# Substitutions in an antibody Fv against a Pseudomonas polyhydroxyalkanoic acid system protein

The target is a polyhydroxyalkanoic acid system protein from Pseudomonas, or possibly one domain of it.

Target sequence: MAQEISITRFHALGLELAMDKARALVTDLSQQYGLKHQWSGNNASVKHGLTGITGQLKVAEDELRVYVDLNFLQRALKGLIEAEINKVLDSALT

Starting heavy (HC) and light (LC) chains, each numbered sequentially: VH: EVQLQESGPSLVKPSQTLSLTCSVTGDSITSNIWSWIRKFPGNKLEYMGYIDPEGDTAYHPSLKSRISITRDTSKNQHYLQLSSVTTEDTATYYCANLDRDYWGEGTLVTVSA VL: DIVLTQSPATLSVTPGDSVSLSCRASQSIFFLLHWYQQKSHESPRLLIKYMFIRNSGIPSRFSGSGSGTDFTLSINSVETEDFGMYFCQQFANDHITFGGGTKLEIK

Structure prediction before any mutation:
């Protein structure tokens, strides 16, 4: 399965604080956009039901990794989605 | 070529259940999200709900207690049922796949005593 | 529910004019917005998907732009076939909504 977007963001929060911020972020985005989400350890998966866009968030001691799968028709959205993800991560990791 | 055709009664009495059928040709109904939309007099559109490839549904909150969207995969059809109708449910009803811009021609349903 | 407010309600123009139609969302919907056209006695037709992507077969005089809550459909040099209703539609969550519409009519 091809991942159209792969973003790594380094941080110095440590795992516990990074997880706190990641859980808050996933909760907020899920309420705002009706995302289905599921946590497995330090990893979250999300899906936007109407578009089929899926994402994964992996939280580590010194980094966050974000992966997003886009279907063929959604590839034109890659730059917008990457920009928004970076904006959201900037806000969450401050 | 994908085609959608709505069918059902054009006149329904208040308190009855409105039942419409959407027949789909040229695509499998289990491979896409299929929606019902209605257009009121005065050119207002209302999204009613959808059924997804897994058979799961979501409905507009104002209709949640009265609406049911179901399907028959062997006939490649999906169905709208709207119970306890009033004259405010008079509208042109469309079935659609919004993402791929497939729409039926629409069917006018009048709710009148 | 996410409310989409379209303005103006009616826009009267002469063919050849360039126009902008507004759609404002009550909360951020990212880029999850479509624009539809509906002419008299026809089914709706998707013009712009995902805020800015023209649907196949849509003339280049149509374009979309926006940011999160404020969205614009632009028609450069309106043609006679463009008159009709225009709706924005959000799909940010499962409670899809349409705007109230803008009627584009001949002066």

All structures and effects come from computationally predicting and scoring the interface, and none is measured.

## Round 1: HC Y50L + LC Y50F

HC Y50L + LC Y50F is predicted to be harmful, so the starting sequence remains the working design. HC Tyr50, in CDR-H2, rests against target Leu50. LC Tyr50, in CDR-L2, lies against target Gln74 and Leu77 and hydrogen bonds to the glutamine.

The variant cannot be placed reliably on the target, so its contacts are unknown. Phenylalanine lacks the hydrogen-bonding hydroxyl and leucine offers less surface than a ring, so either substitution could be responsible.

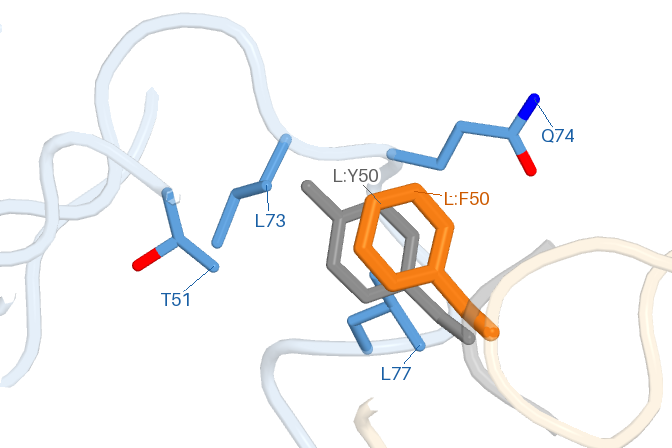
LC Y50F is shown with the old side chain in gray, the new one in orange, and target Thr51, Leu73, Gln74 and Leu77 in blue. Only one of the repeated predictions is pictured each time, with dashes for its possible hydrogen bonds; the text goes by what most predictions agree on, which may be fewer bonds.

## Round 2: LC S28Y + LC N55E

LC S28Y + LC N55E scores above the working design, and both substitutions are carried forward. In CDR-L1, LC Ser28 only grazes target Gln32 and Tyr33, whereas the longer tyrosine reaches target Glu84, packing against it and forming a hydrogen bond. LC residue 55, in CDR-L2, has no consistent target contact before or after.

Elsewhere, HC Leu98 meets target Leu50 and LC Phe30 meets target Leu80, while LC Phe91 loses a backbone hydrogen bond to target His48. The tyrosine is the likelier source of the gain, although neither substitution is tested alone.

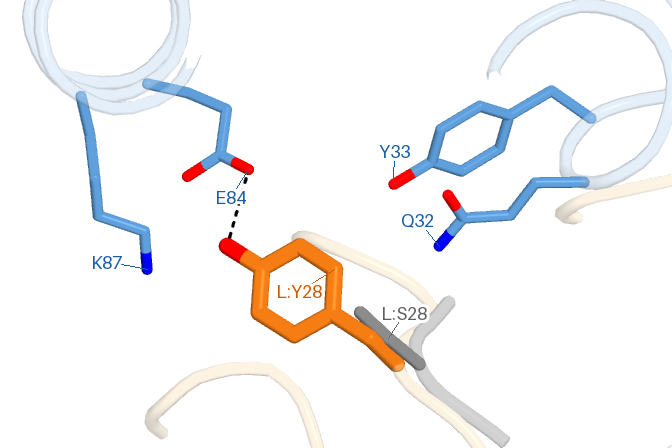
LC S28Y is shown with target Gln32, Tyr33, Glu84 and Lys87.

## Round 3: LC A92P

With LC A92P, the variant scores far below the working design and is dropped. LC Ala92, in CDR-L3, touches target Tyr33 and makes a backbone hydrogen bond to target His48. Proline keeps both interactions, and the only loss is between HC Leu98 and target Leu50. The contacts do little to explain so large a fall, though the rigid proline ring may strain the loop.

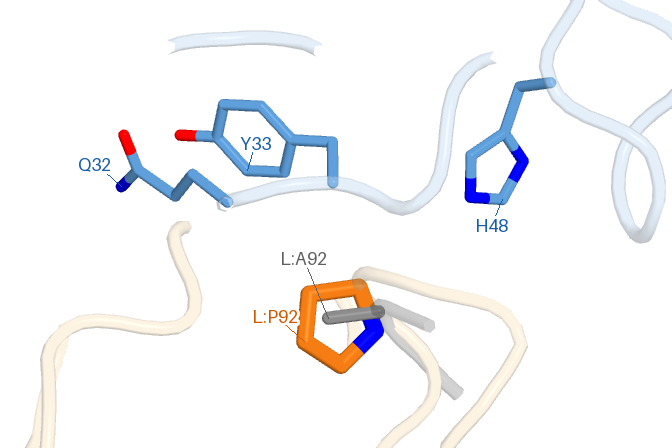
LC A92P appears beside target Gln32, Tyr33 and His48.

## Round 4: LC D94E

LC D94E is predicted to be helpful and joins the working design. At this CDR-L3 position, aspartate only brushes target Leu50. Glutamate, with the same charge and an extra methylene, brushes target Gly34 as well. Such faint contacts do not account for the gain. HC Leu98 loses target Leu50 here too, which makes that loss an unlikely explanation for round 3.

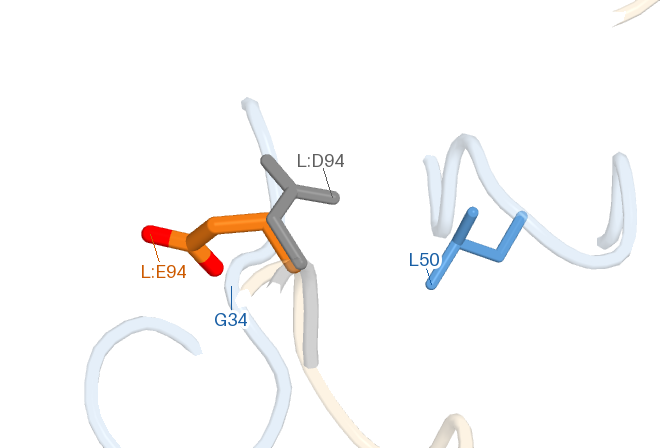
LC D94E is drawn with target Gly34 and Leu50.

## Round 5: LC A92W + LC N93Y

The pair LC A92W + LC N93Y is predicted to be very harmful, and neither substitution is kept. LC Ala92 and LC Asn93 both sit against target Tyr33, with the alanine backbone also bonded to target His48. No dependable binding arrangement emerges for the variant. Two large aromatic side chains may overcrowd a stretch of CDR-L3 that already runs close to the target, but their separate effects are unknown.

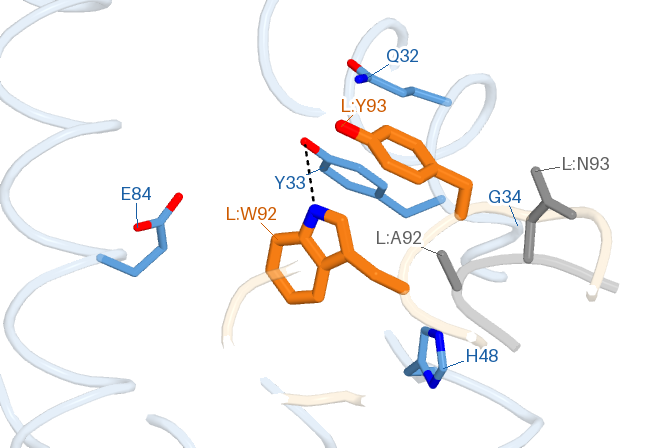
LC A92W + LC N93Y is shown with target Gln32, Tyr33, Gly34, His48 and Glu84.

## Round 6: LC F30Y + LC F91V

LC F30Y + LC F91V scores far below the working design, which stays as it is. LC Phe30, in CDR-L1, lies along target helix residues Leu80, Ile81 and Glu84, while LC Phe91, in CDR-L3, covers target loop residues Leu50 and Thr51.

The variant docks differently. LC Tyr30 now contacts target His48 and Leu50, hydrogen bonding to the histidine, and LC Val91 has no stable partner. The added hydroxyl may suit the largely nonpolar helix face poorly, or valine may be too short to hold the loop.

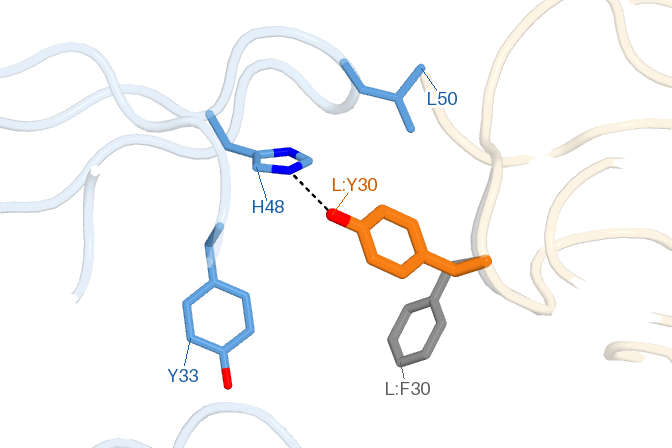
LC F30Y is shown with target Tyr33, His48 and Leu50, with the earlier binder laid onto the new pose.

## Round 7: LC L32F + LC F52L

LC L32F + LC F52L is predicted to be helpful, and the working design takes both substitutions. In CDR-L1, LC Leu32 touches only target Tyr33, while phenylalanine keeps that contact and extends to target His48 and Thr51. In CDR-L2, LC Phe52 spans target Ala76, Leu77 and Leu80, of which leucine retains only Leu80. LC Tyr50 also gains contact with target Thr51.

A plausible reading is that the broad ring at LC 32 fills space between the target's tyrosine and histidine, outweighing the contacts surrendered at LC 52. The paired result cannot confirm this.

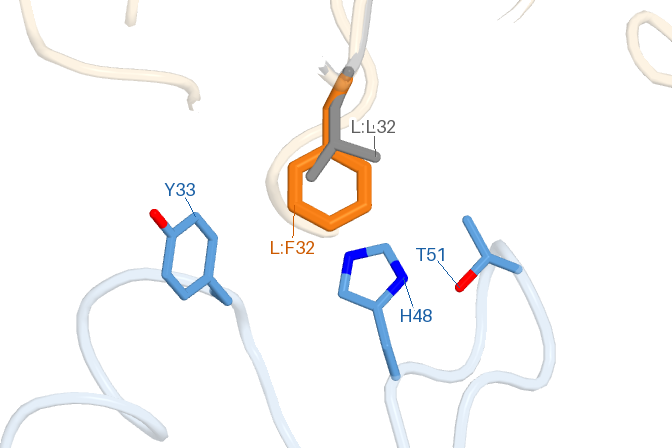
LC L32F appears with target Tyr33, His48 and Thr51.

## Round 8: LC I53L

LC I53L scores about level with the working design and is not adopted. LC Ile53, in CDR-L2, rests on target Leu77, and leucine reaches target Leu73 and Ala76 as well. Both aliphatic shapes appear to suit this nonpolar patch, and touching more of it brings no predicted benefit.

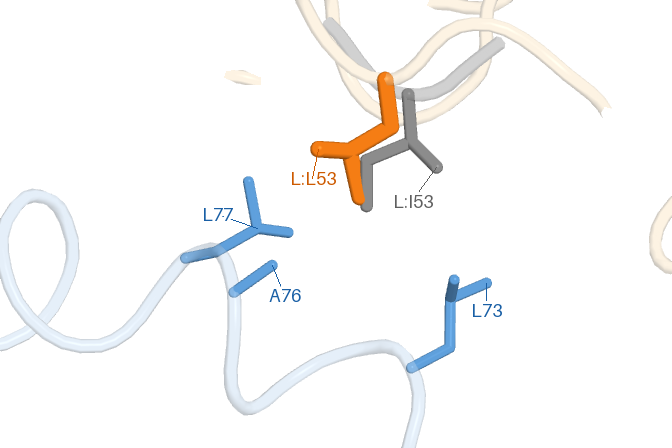
LC I53L is drawn beside target Leu73, Ala76 and Leu77.

## Round 9: LC F32H + LC F91D

The prediction for LC F32H + LC F91D is strongly harmful, so both phenylalanines stay. LC Phe32 contacts target Tyr33, His48 and Thr51, and LC Phe91 also leans on that threonine. The variant has no trustworthy placement. Histidine is smaller and more polar than phenylalanine, and aspartate brings a charge that is costly to bury, so either could disrupt this shared packing.

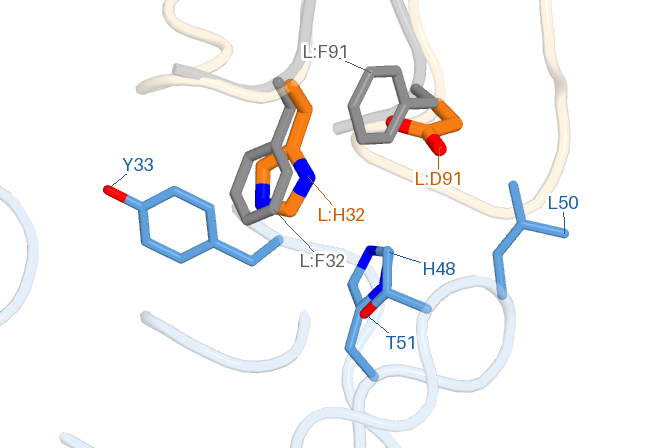
LC F32H + LC F91D is shown with target Tyr33, His48, Leu50 and Thr51.

## Round 10: LC K49I + LC N93S

LC K49I + LC N93S scores far below the working design and is set aside. Framework position LC 49 only skims target Leu73, whether as lysine or isoleucine. LC Asn93 packs against target Tyr33, but the shorter serine makes just glancing contact with target Tyr33 and Leu50.

LC Phe31 also loses target Leu80, while LC Tyr50 gains packing with target Gln74 and LC Ile53 with target Ala76. Weaker support for target Tyr33 may contribute to the fall, as may a framework change that nudges the neighboring loops.

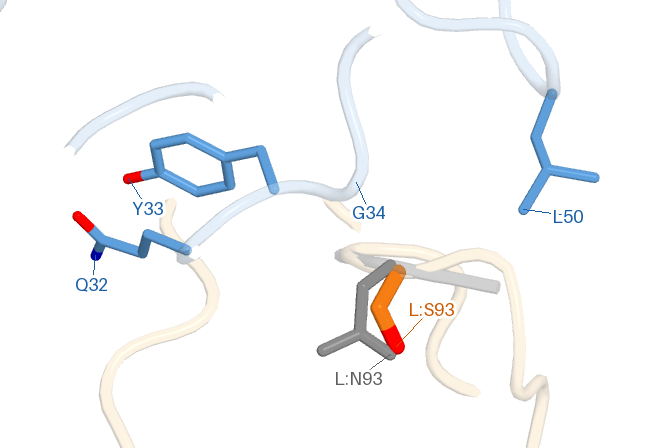
LC N93S appears with target Gln32, Tyr33, Gly34 and Leu50.

## Round 11: LC F30L + LC F91W

Together, LC F30L + LC F91W are predicted to be very harmful, leaving the working design unchanged. LC Phe30 contacts target Tyr33, Leu80, Ile81 and Glu84, of which leucine keeps Tyr33 and Glu84. At LC 91, tryptophan lies on target Leu50, whereas phenylalanine lies on target Thr51.

The hydrogen bond from LC Tyr50 to target Gln74 disappears, as does the packing of LC Ala92 on target Tyr33. The bulkier ring may push these neighbors out of position, though reduced coverage of the helix could also matter.

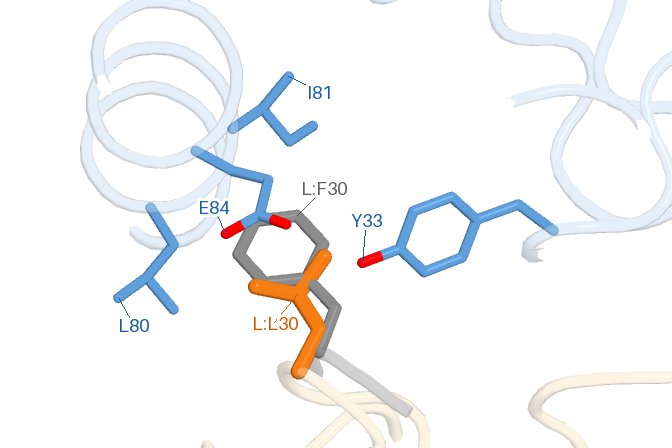
LC F30L is drawn with target Tyr33, Leu80, Ile81 and Glu84.

## Round 12: LC F30Y + LC F32N

The variant carrying LC F30Y + LC F32N scores far below the working design and is discarded. Both phenylalanines touch target Tyr33, with LC Phe30 extending to the helix around target Ile81 and LC Phe32 to target His48 and Thr51. The new complex is too uncertain for its contacts to be read. Both substitutions add polarity, which probably suits this cluster poorly. LC F30Y also features in round 6, but neither round isolates it.

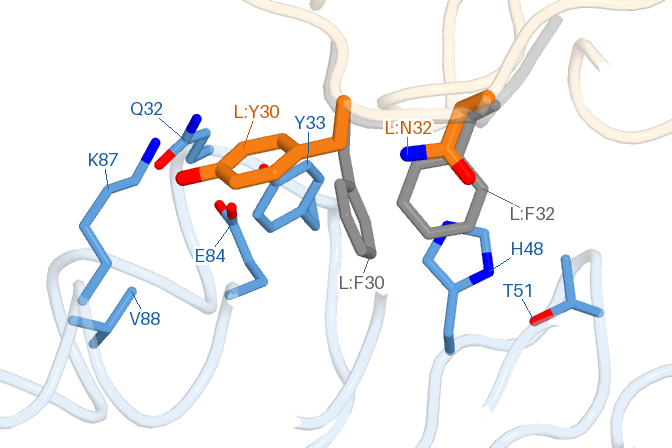
LC F30Y + LC F32N, laid onto the earlier design's pose, is shown with target residues including Tyr33, His48, Thr51 and Glu84.

## Round 13: LC F32S + LC Y50V

LC F32S + LC Y50V is predicted to be severely harmful and is not carried forward. LC Phe32 bridges target Tyr33, His48 and Thr51, while LC Tyr50 touches target Thr51 and Leu77 and hydrogen bonds to target Gln74. No convincing docking is found for the variant. Serine and valine are probably too short to span these surfaces, and the valine side chain cannot form a hydrogen bond.

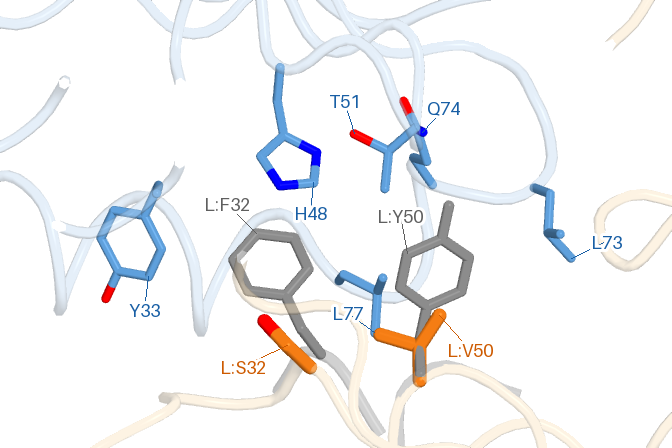
LC F32S + LC Y50V, laid onto the earlier design's pose, appears with target Tyr33, His48, Thr51, Leu73, Gln74 and Leu77.

## Round 14: HC I33L + LC K49D

HC I33L + LC K49D is predicted to be harmless but offers no gain, so the working design stands. HC Ile33, in CDR-H1, packs against target Leu50, which the replacement leucine only grazes. LC residue 49 stays at the fringe of target Leu73 despite its reversed charge.

This tolerance points toward LC N93S as the problem in round 10. Isoleucine and aspartate could affect the framework differently, however, so the inference is tentative.

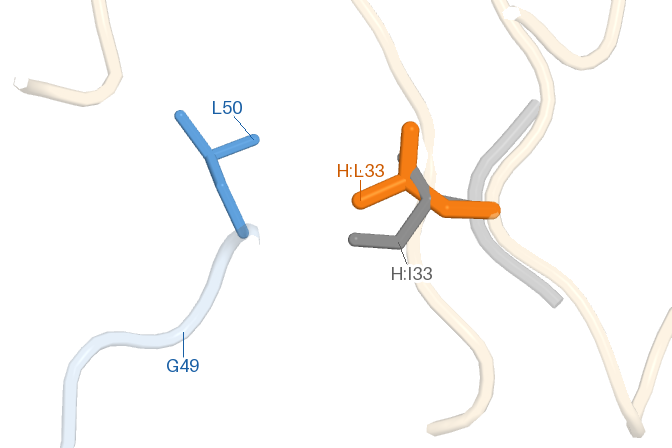
HC I33L is shown beside target Gly49 and Leu50.

## Round 15: LC F30L

On its own, LC F30L scores about the same as the working design, and phenylalanine is retained. Leucine again keeps target Tyr33 and Glu84 and gives up target Leu80 and Ile81, which suggests that those extra contacts are dispensable. This variant differs from that of round 11 only at LC 91, so the large fall there traces to LC F91W, at least alongside LC Leu30.

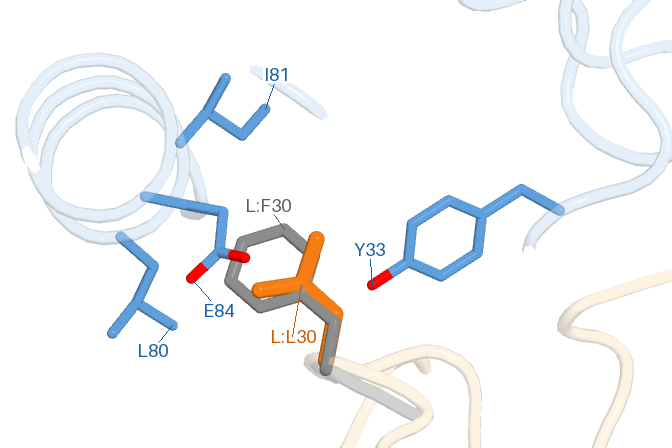
LC F30L appears with target Tyr33, Leu80, Ile81 and Glu84.

## The final design

The best design is the one from round 7, which scores far above the start and has a confidently predicted interface. It carries LC S28Y + LC L32F + LC F52L + LC N55E + LC D94E, with HC unchanged.

Final sequences: VH: EVQLQESGPSLVKPSQTLSLTCSVTGDSITSNIWSWIRKFPGNKLEYMGYIDPEGDTAYHPSLKSRISITRDTSKNQHYLQLSSVTTEDTATYYCANLDRDYWGEGTLVTVSA VL: DIVLTQSPATLSVTPGDSVSLSCRASQYIFFFLHWYQQKSHESPRLLIKYMLIRESGIPSRFSGSGSGTDFTLSINSVETEDFGMYFCQQFANEHITFGGGTKLEIK

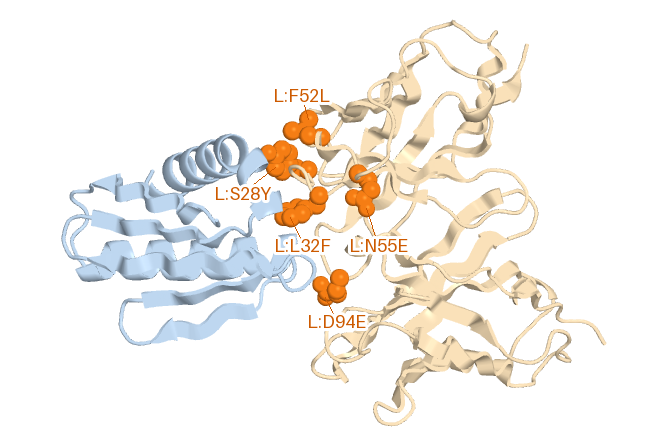
The final complex is shown with the target in pale blue, the binder in pale orange, and side chains that differ from the start as orange spheres.

## What this target wants from a binder

The predictions favor a mostly hydrophobic LC surface supported by hydrogen bonds. LC Phe30, Phe31, Leu52 and Ile53 together cover the helical patch of target Leu77, Leu80 and Ile81. Nonpolar side chains suit this patch, with leucine serving about equally well at LC 30 and LC 53. At its edges, LC Tyr28 hydrogen bonds to target Glu84 and Lys87, and LC Tyr50 to target Gln74, suggesting a role for tyrosine's combination of reach and hydroxyl.

The region around target Tyr33, His48 and Thr51 appears more selective. Here the predictions favor phenylalanine at LC 32 and LC 91, alanine at LC 92 with its backbone bond to target His48, and asparagine at LC 93. Nearby, HC Ile33, HC Tyr50 and LC Ile96 supply nonpolar packing for target Leu50. Glutamate is preferred to aspartate at LC 94, for no evident structural reason.

The clearest things to avoid are proline at LC 92 and tryptophan at LC 91. On the evidence of paired substitutions only, the predictions also disfavor polar replacements at LC 30 and LC 32, valine or aspartate at LC 91, bulky aromatics across LC 92 and LC 93, serine at LC 93, and loss of the tyrosines at HC 50 and LC 50.